Engineer: The target is a DUF1330 domain-containing protein: MPAYLYGNIEVTRPDLYEEYRREVPALIAAHGGRYLVRGGAVSVLEGSGVPQRQVILEFPDMAHLQAFYTSPDYQRLVKIRQSASTGTLLAIEGC

The starting nanobody, numbered sequentially rather than by an antibody scheme, is: QVQLQESGGGLVQPGGSLRLSCAASGFILNLYQMSWVRQAPGEGREWVSSIRSYGGRTYYADSVKGRFTIARDNVKNTLYLLMDSLKSDDTAVYYCARWNGRDGEDSWGQGTQVTVSS

Structure prediction before any mutation:
Amino acid sequence: MPAYLYGNIEVTRPDLYEEYRREVPALIAAHGGRYLVRGGAVSVLEGSGVPQRQVILEFPDMAHLQAFYTSPDYQRLVKIRQSASTGTLLAIEGC
Amino acid sequence: QVQLQESGGGLVQPGGSLRLSCAASGFILNLYQMSWVRQAPGEGREWVSSIRSYGGRTYYADSVKGRFTIARDNVKNTLYLLMDSLKSDDTAVYYCARWNGRDGEDSWGQGTQVTVSS
Repeated sequence: MPAYLYGNIEVTRPDLYEEYRREVPALIAAHGGRYLVRGGAVSVLEGSGVPQRQVILEFPDMAHLQAFYTSPDYQRLVKIRQSASTGTLLAIEGC
Repeated sequence: QVQLQESGGGLVQPGGSLRLSCAASGFILNLYQMSWVRQAPGEGREWVSSIRSYGGRTYYADSVKGRFTIARDNVKNTLYLLMDSLKSDDTAVYYCARWNGRDGEDSWGQGTQVTVSS
């Protein structure tokens, strides 16, 4: 079953975030992931929350997603991302 | 077609004020995080300020905090940068930018020159 990494990210330092944005795609691909959504425009259809930067990644399964997230290379990029943004990341099992 | 057109630059004395405008067309300004970025002669681009999509939350580089204010008028689809207490170090071409999130896909205007000199 595929697995999805969902991110709702508020970028507070775009200058610092640029390194993360530039480097993370190769690491995602190395773990078999791909972008389905990468910062696309959002129209709110219902609800009061206003999401910011939306990211959706698809991985072959939860094991691949968890291996990506816990990898030493990604955990180094997490420090950069967290210094330049706030938000929520979720791992979601697909159908 | 997406277009961003900056205006309002000019020559001003230290301590002066300017208001920059960025008229946006081809997209709804409120749906995107918008930024001001500047480039001084012989230097790389420096992020100045951002305003989040859908909101009034704003962010500033340390070099401009307390002096610059980013604002958005959704009726006019226009972004503003209000600059007070200008210093010579603020001399630069100022660009407004729409953040797309993908590397290399950000949209930029042509820039407006701000010159601060006595």

Analyst: All structures and binding effects here, however plausible, are computed rather than measured.

Engineer: The first mutant is R52T+G101D. Binder Arg52 salt-bridges target Glu10 and touches Gln52, while Gly101's backbone hydrogen-bonds to target Arg53. How does it look for binding?

Analyst: Very promising: predicted binding improves greatly, making this the parent. Thr52 rests against target Glu10. Asp101 salt-bridges target Arg53 and makes backbone hydrogen bonds to Arg21 and Arg38. An acid plausibly suits this arginine cluster, though neither substitution is isolated.

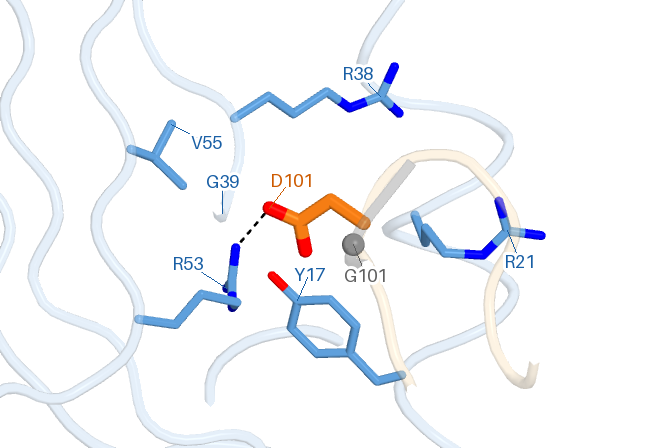
G101D near target Arg21, Arg38 and Arg53, with the old residue gray, the new orange and the target blue. Here and below, any dashes link polar atoms that lie close in one sampled model; the discussion ignores those that don't recur across predictions.

Engineer: In Y54I+D103E+E105Y, binder Tyr54 hydrogen-bonds to target Val42's backbone and touches Val50 and Pro51. Asp103 and Glu105 graze target Arg21 and Pro14. Mutant and parent bind about equally: true or false?

Analyst: True, as predicted, so the parent stays. Ile54 keeps only target Pro51, and binder Gln33 loses its hydrogen bond, apparently at little net cost. The other two positions remain peripheral.

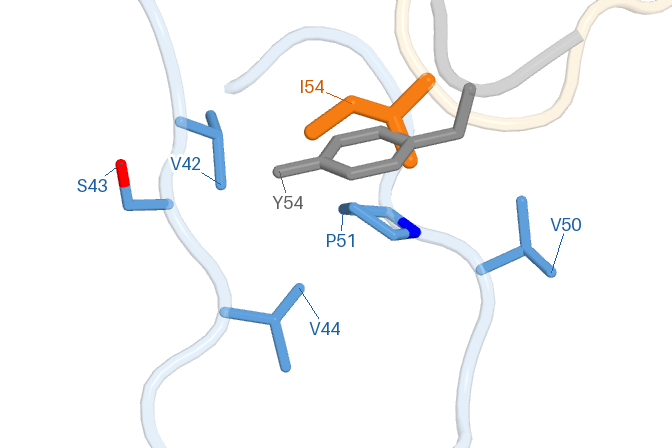
Y54I beside target Val42, Val50 and Pro51.

Engineer: Binder Gln33 hydrogen-bonds to target Val11's backbone, Thr52 touches target Glu10, and Trp99 lies against target Val11, Tyr17 and Arg53. Does Q33G+T52N+W99E give better affinity than the parent's?

Analyst: No, far poorer predicted affinity. No reliable binding geometry emerges, so the new contacts are unknown. Changing three contacting residues together may remove too much support.

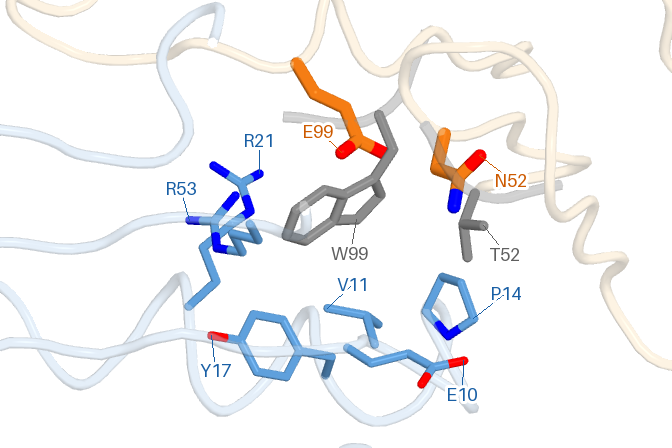
W99E and T52N with target Glu10, Val11, Tyr17 and Arg53.

Engineer: Y54F+D101E removes the hydroxyl near target Val42 and lengthens the acid facing target Arg53. Predict the consequence for engagement.

Analyst: Probably weaker engagement. Glu101 keeps the salt bridge and reaches target Tyr17, but loses both backbone hydrogen bonds. Binder Phe54 and Gln33 also lack hydrogen bonds, suggesting that preserving charge is not enough.

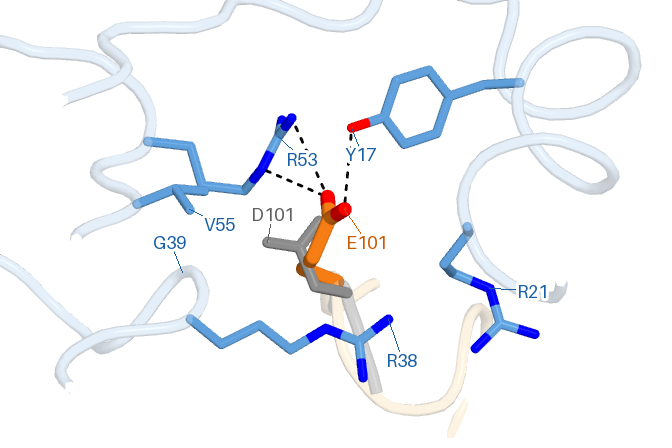
D101E among target Tyr17, Arg38 and Arg53.

Engineer: Y54G+D101G+E105P replaces residues facing target Val42, the arginine cluster and Pro14, respectively. Does it strengthen or weaken the complex?

Analyst: It greatly weakens the modelled complex, leaving the binder's placement uncertain. Losing both an aromatic ring and a salt bridge is a likely cause, and proline may distort CDR3.

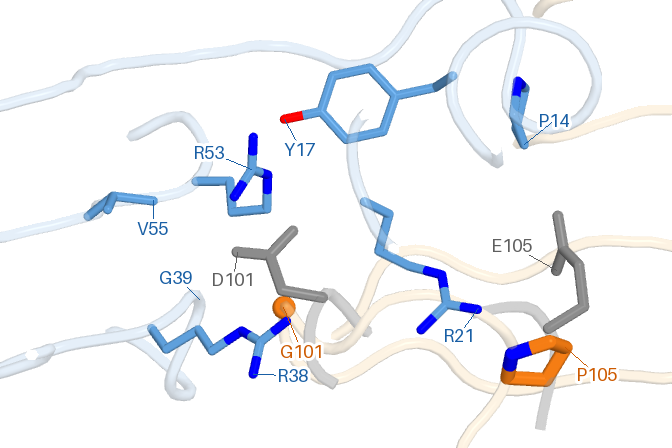
D101G and E105P laid onto the parent's pose, near target Pro14, Arg38 and Arg53.

Engineer: Binder Trp99 and Asp101 both contact target Arg53, while Gly104 skims target Glu18 and Arg21. Comment on whether W99E+D101G+G104P favours binding.

Analyst: It strongly disfavours predicted binding. Glu99 pairs with target Arg21, Gly101 retains only a backbone bond to target Arg38, and Pro104 makes no lasting contact. The new salt bridge apparently cannot replace what is lost.

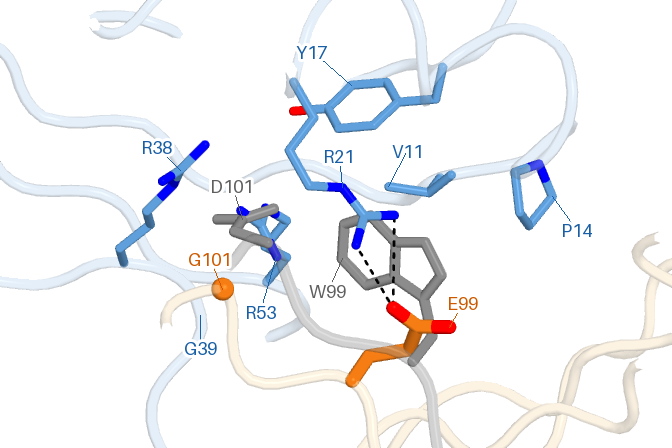
D101G and W99E with target Arg21, Arg38 and Arg53.

Engineer: Binder Ser50 and Asn100 only brush target Pro14 and Arg21, respectively. How does S50F+N100S look?

Analyst: Poor; predicted binding deteriorates. Ser100 stays marginal, and Phe50 presses against target Val11 and Pro14. However, binder Gln33 loses its hydrogen bond and Trp99 leaves target Arg53, so the ring may crowd its neighbours.

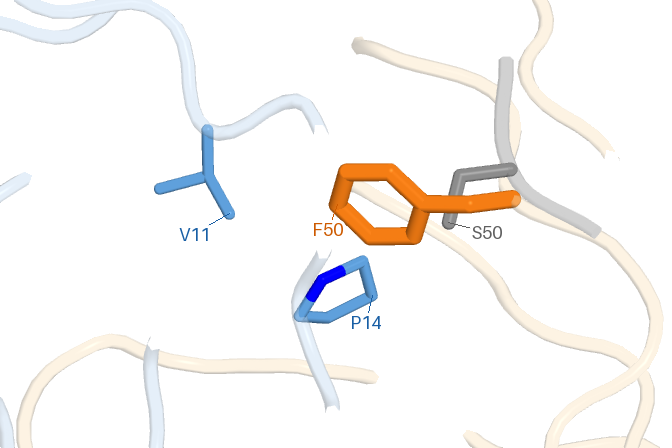
S50F beside target Val11 and Pro14.

Engineer: Binder Leu31 grazes target Ala41 and Val42, while Arg57 and Asp101 salt-bridge target Glu10 and Arg53. L31V+R57F+D101S binds about as well as the parent: true or false?

Analyst: False; it is predicted to bind far worse. Val31 has no stable contact, Phe57 merely leans on target Glu10, and Ser101 hardly reaches the target. Losing two charge pairs probably explains it.

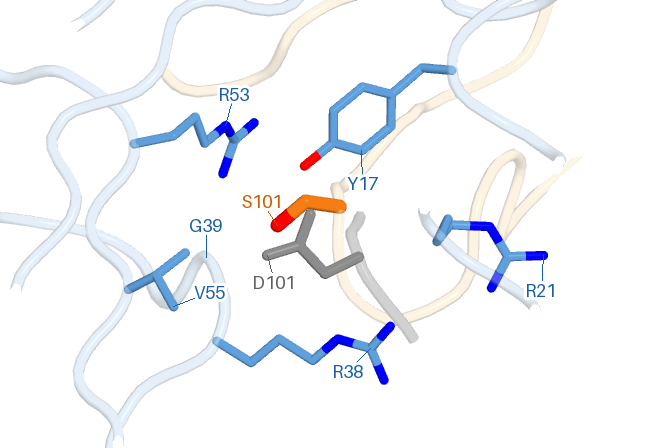
D101S near target Tyr17, Arg21, Arg38 and Arg53.

Engineer: W99E+D103E replaces the ring against target Val11, Tyr17 and Arg53, and the acid skimming target Arg21. Does affinity improve?

Analyst: No, computed affinity is much poorer. Glu99 salt-bridges target Arg21 and Arg53, but binder Gln33, Trp47 and Thr52 lose contacts with target Val11, Arg13 and Glu10. The new pairing may pull the binder off that stretch.

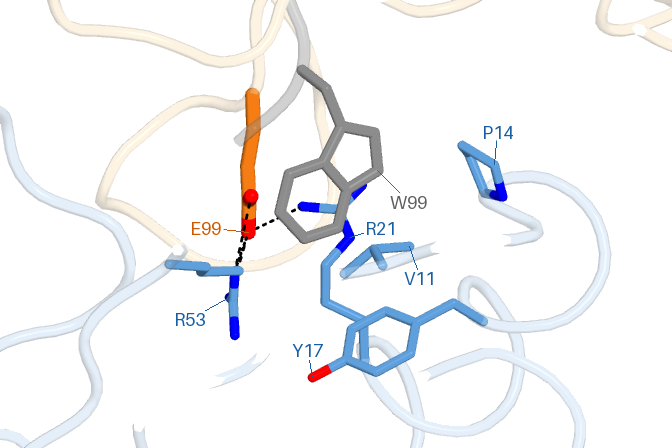
W99E among target Val11, Tyr17, Arg21 and Arg53.

Engineer: Binder Gln33 bonds to target Val11, Arg102 makes a backbone bond to target Arg21 while sitting near Arg38, and Glu105 grazes target Pro14. Predict engagement for Q33Y+R102I+E105Y.

Analyst: Probably stronger, and this becomes the parent. Tyr33 keeps the hydrogen bond and adds packing against target Val11 and Pro14. Ile102 keeps its backbone bond and rests on target Arg38, plausibly relieving repulsion between positive charges. Tyr105 stays peripheral. The credit cannot be divided.

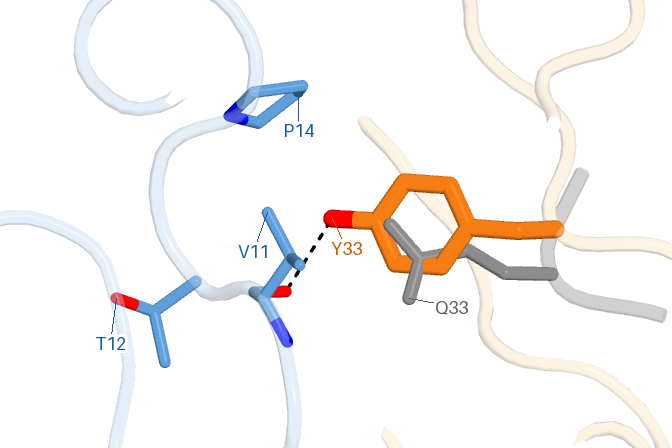
Q33Y beside target Val11, Thr12 and Pro14.

Engineer: R57Q+D101G changes the residues salt-bridging target Glu10 and Arg53. Does it strengthen or weaken the complex?

Analyst: It is predicted to weaken it sharply. Gln57 still touches target Glu10, and Gly101 makes backbone bonds to target Arg38 and Arg53. Neutral contacts seem poor substitutes for complementary charges.

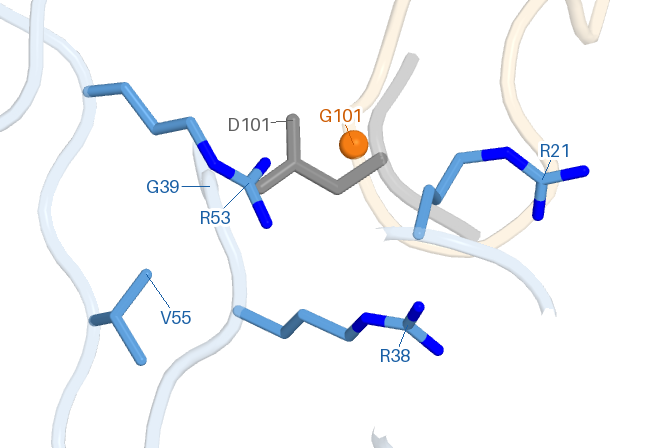
D101G near target Arg21, Arg38 and Arg53.

Engineer: Binder Ser50 and Tyr105 lightly touch target Pro14, and Arg57 pairs with target Glu10. Does S50R+R57L+Y105P favour or disfavour binding?

Analyst: It heavily disfavours modelled binding, with no dependable arrangement to inspect. Leucine cannot form the salt bridge, and crowding from arginine or strain from proline might contribute.

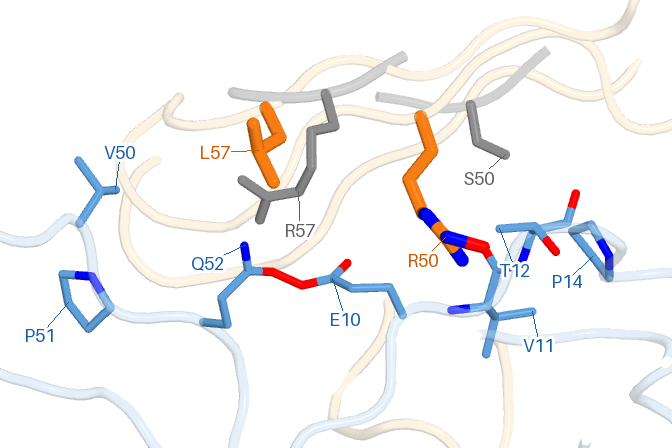
R57L and S50R with target Glu10, Val11 and Pro14.

Engineer: Y33F+S50V+I102L alters the tyrosine bonded to target Val11, the serine near Pro14 and the isoleucine against Arg38. How does it look?

Analyst: Very poor; predicted binding drops steeply. Val50 touches target Pro14, but Phe33 loses that contact and its hydrogen bond, and Leu102 leaves target Arg38. Even conservative substitutions apparently add up when they disturb both bonding and shape.

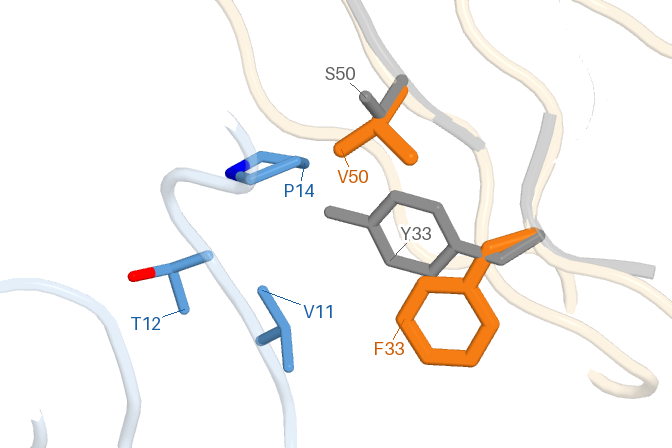
Y33F and S50V beside target Val11, Thr12 and Pro14.

Engineer: R57W+D101H puts rings in place of the charges paired with target Glu10 and Arg53. It binds about like the parent: true or false?

Analyst: False; it is expected to bind far worse. Its position on the target is unresolved, but the result fits the other mutants lacking both charges.

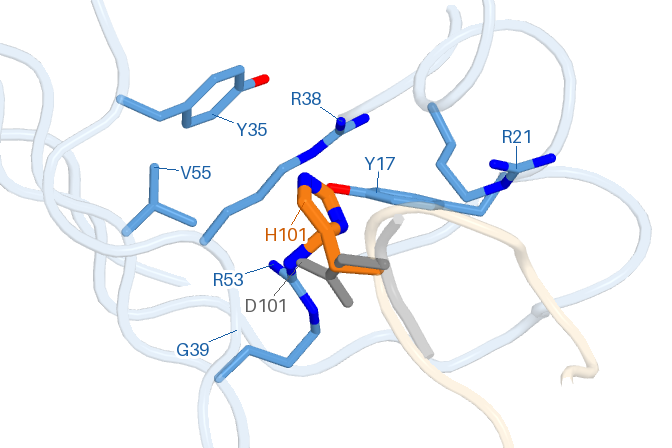
D101H near target Arg21, Arg38 and Arg53.

Engineer: Binder Tyr33 contacts target Val11 and Pro14, Gly55 has no regular partner, and Trp99 touches target Val11 and Tyr17. Does Y33Q+G55N+W99E give better affinity?

Analyst: Yes, better predicted affinity, and it becomes the parent. Gln33 keeps the bond to target Val11, Asn55 skims target Glu10 and Gln52, and Glu99 touches target Pro14 and salt-bridges Arg53. Binder Tyr32 and Ser53 gain contacts with target Ala41 and Gln52. Earlier W99E mutants fare badly, so context seems decisive, perhaps through Ile102 or Asn55, though the contacts do not settle it.

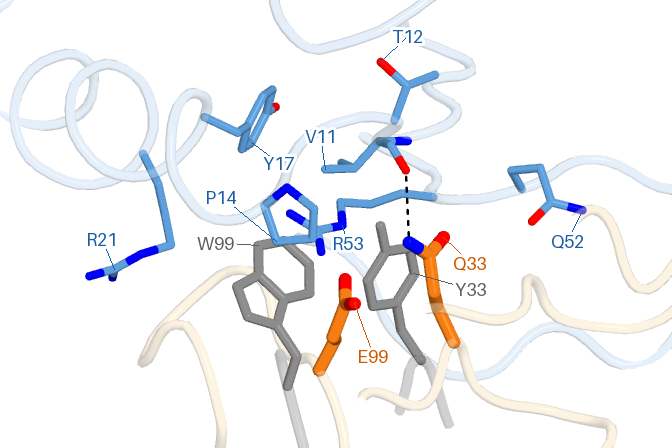
W99E and Y33Q with target Val11, Pro14 and Arg53.

Engineer: Binder Tyr54 contacts target Val42 and Val50, Asp101 now salt-bridges target Arg38 and Arg53, and Gly104 grazes target Glu18 and Arg21. Predict engagement for Y54R+D101S+G104Y.

Analyst: Probably much weaker. Arg54 preserves the tyrosine's contacts, Ser101 touches target Gly39, and Tyr104 spreads over target Val11, Pro14, Tyr17 and Arg21. That added surface apparently cannot offset two lost salt bridges and reduced packing by binder Glu99 and Ile102.

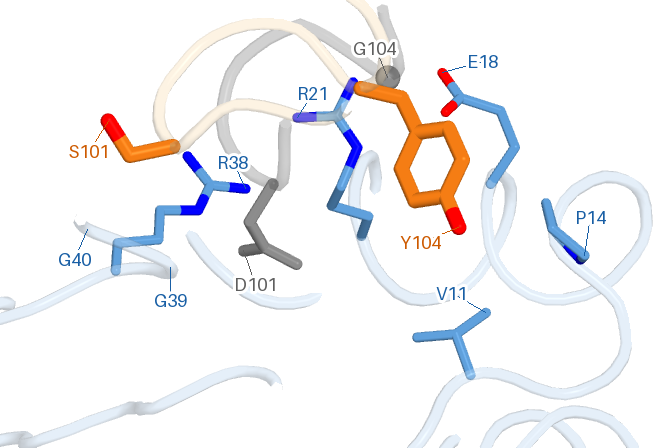
D101S and G104Y near target Pro14, Arg21, Arg38 and Gly39.

Engineer: Which design ranks highest overall?

Analyst: The one carrying R52T+G55N+W99E+G101D+R102I+E105Y, predicted to bind far better than the start: QVQLQESGGGLVQPGGSLRLSCAASGFILNLYQMSWVRQAPGEGREWVSSITSYNGRTYYADSVKGRFTIARDNVKNTLYLLMDSLKSDDTAVYYCARENDIDGYDSWGQGTQVTVSS

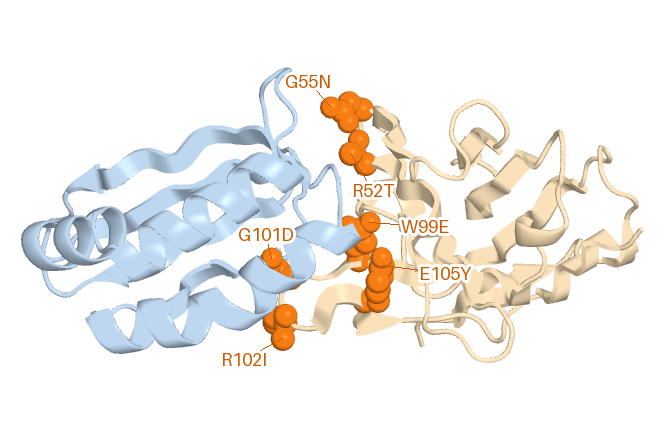
The final complex, with the target pale blue, the binder pale orange and side chains differing from the start as orange spheres.

Engineer: What does this target want from a binder?

Analyst: The predictions favour complementary charges at two sites: binder Asp101 against target Arg38 and Arg53, and binder Arg57 against target Glu10. Every mutant replacing either fares worse, though always alongside other substitutions. Near the target's arginines, they favour uncharged Ile102, with Glu99 suiting only some backgrounds.

They also favour a hydrogen-bond donor, glutamine or tyrosine, at binder position 33 for target Val11's backbone. Binder Trp47 covers the target's Pro14 region, Thr52 and Tyr59 meet target Glu10, and Ser53 and Tyr54 hold target loop residues Gln52 and Val42. The predictions argue against combinations that enlarge binder Ser50, put proline at 104 or 105, or trade the salt bridges at 57 and 101 for extra packing.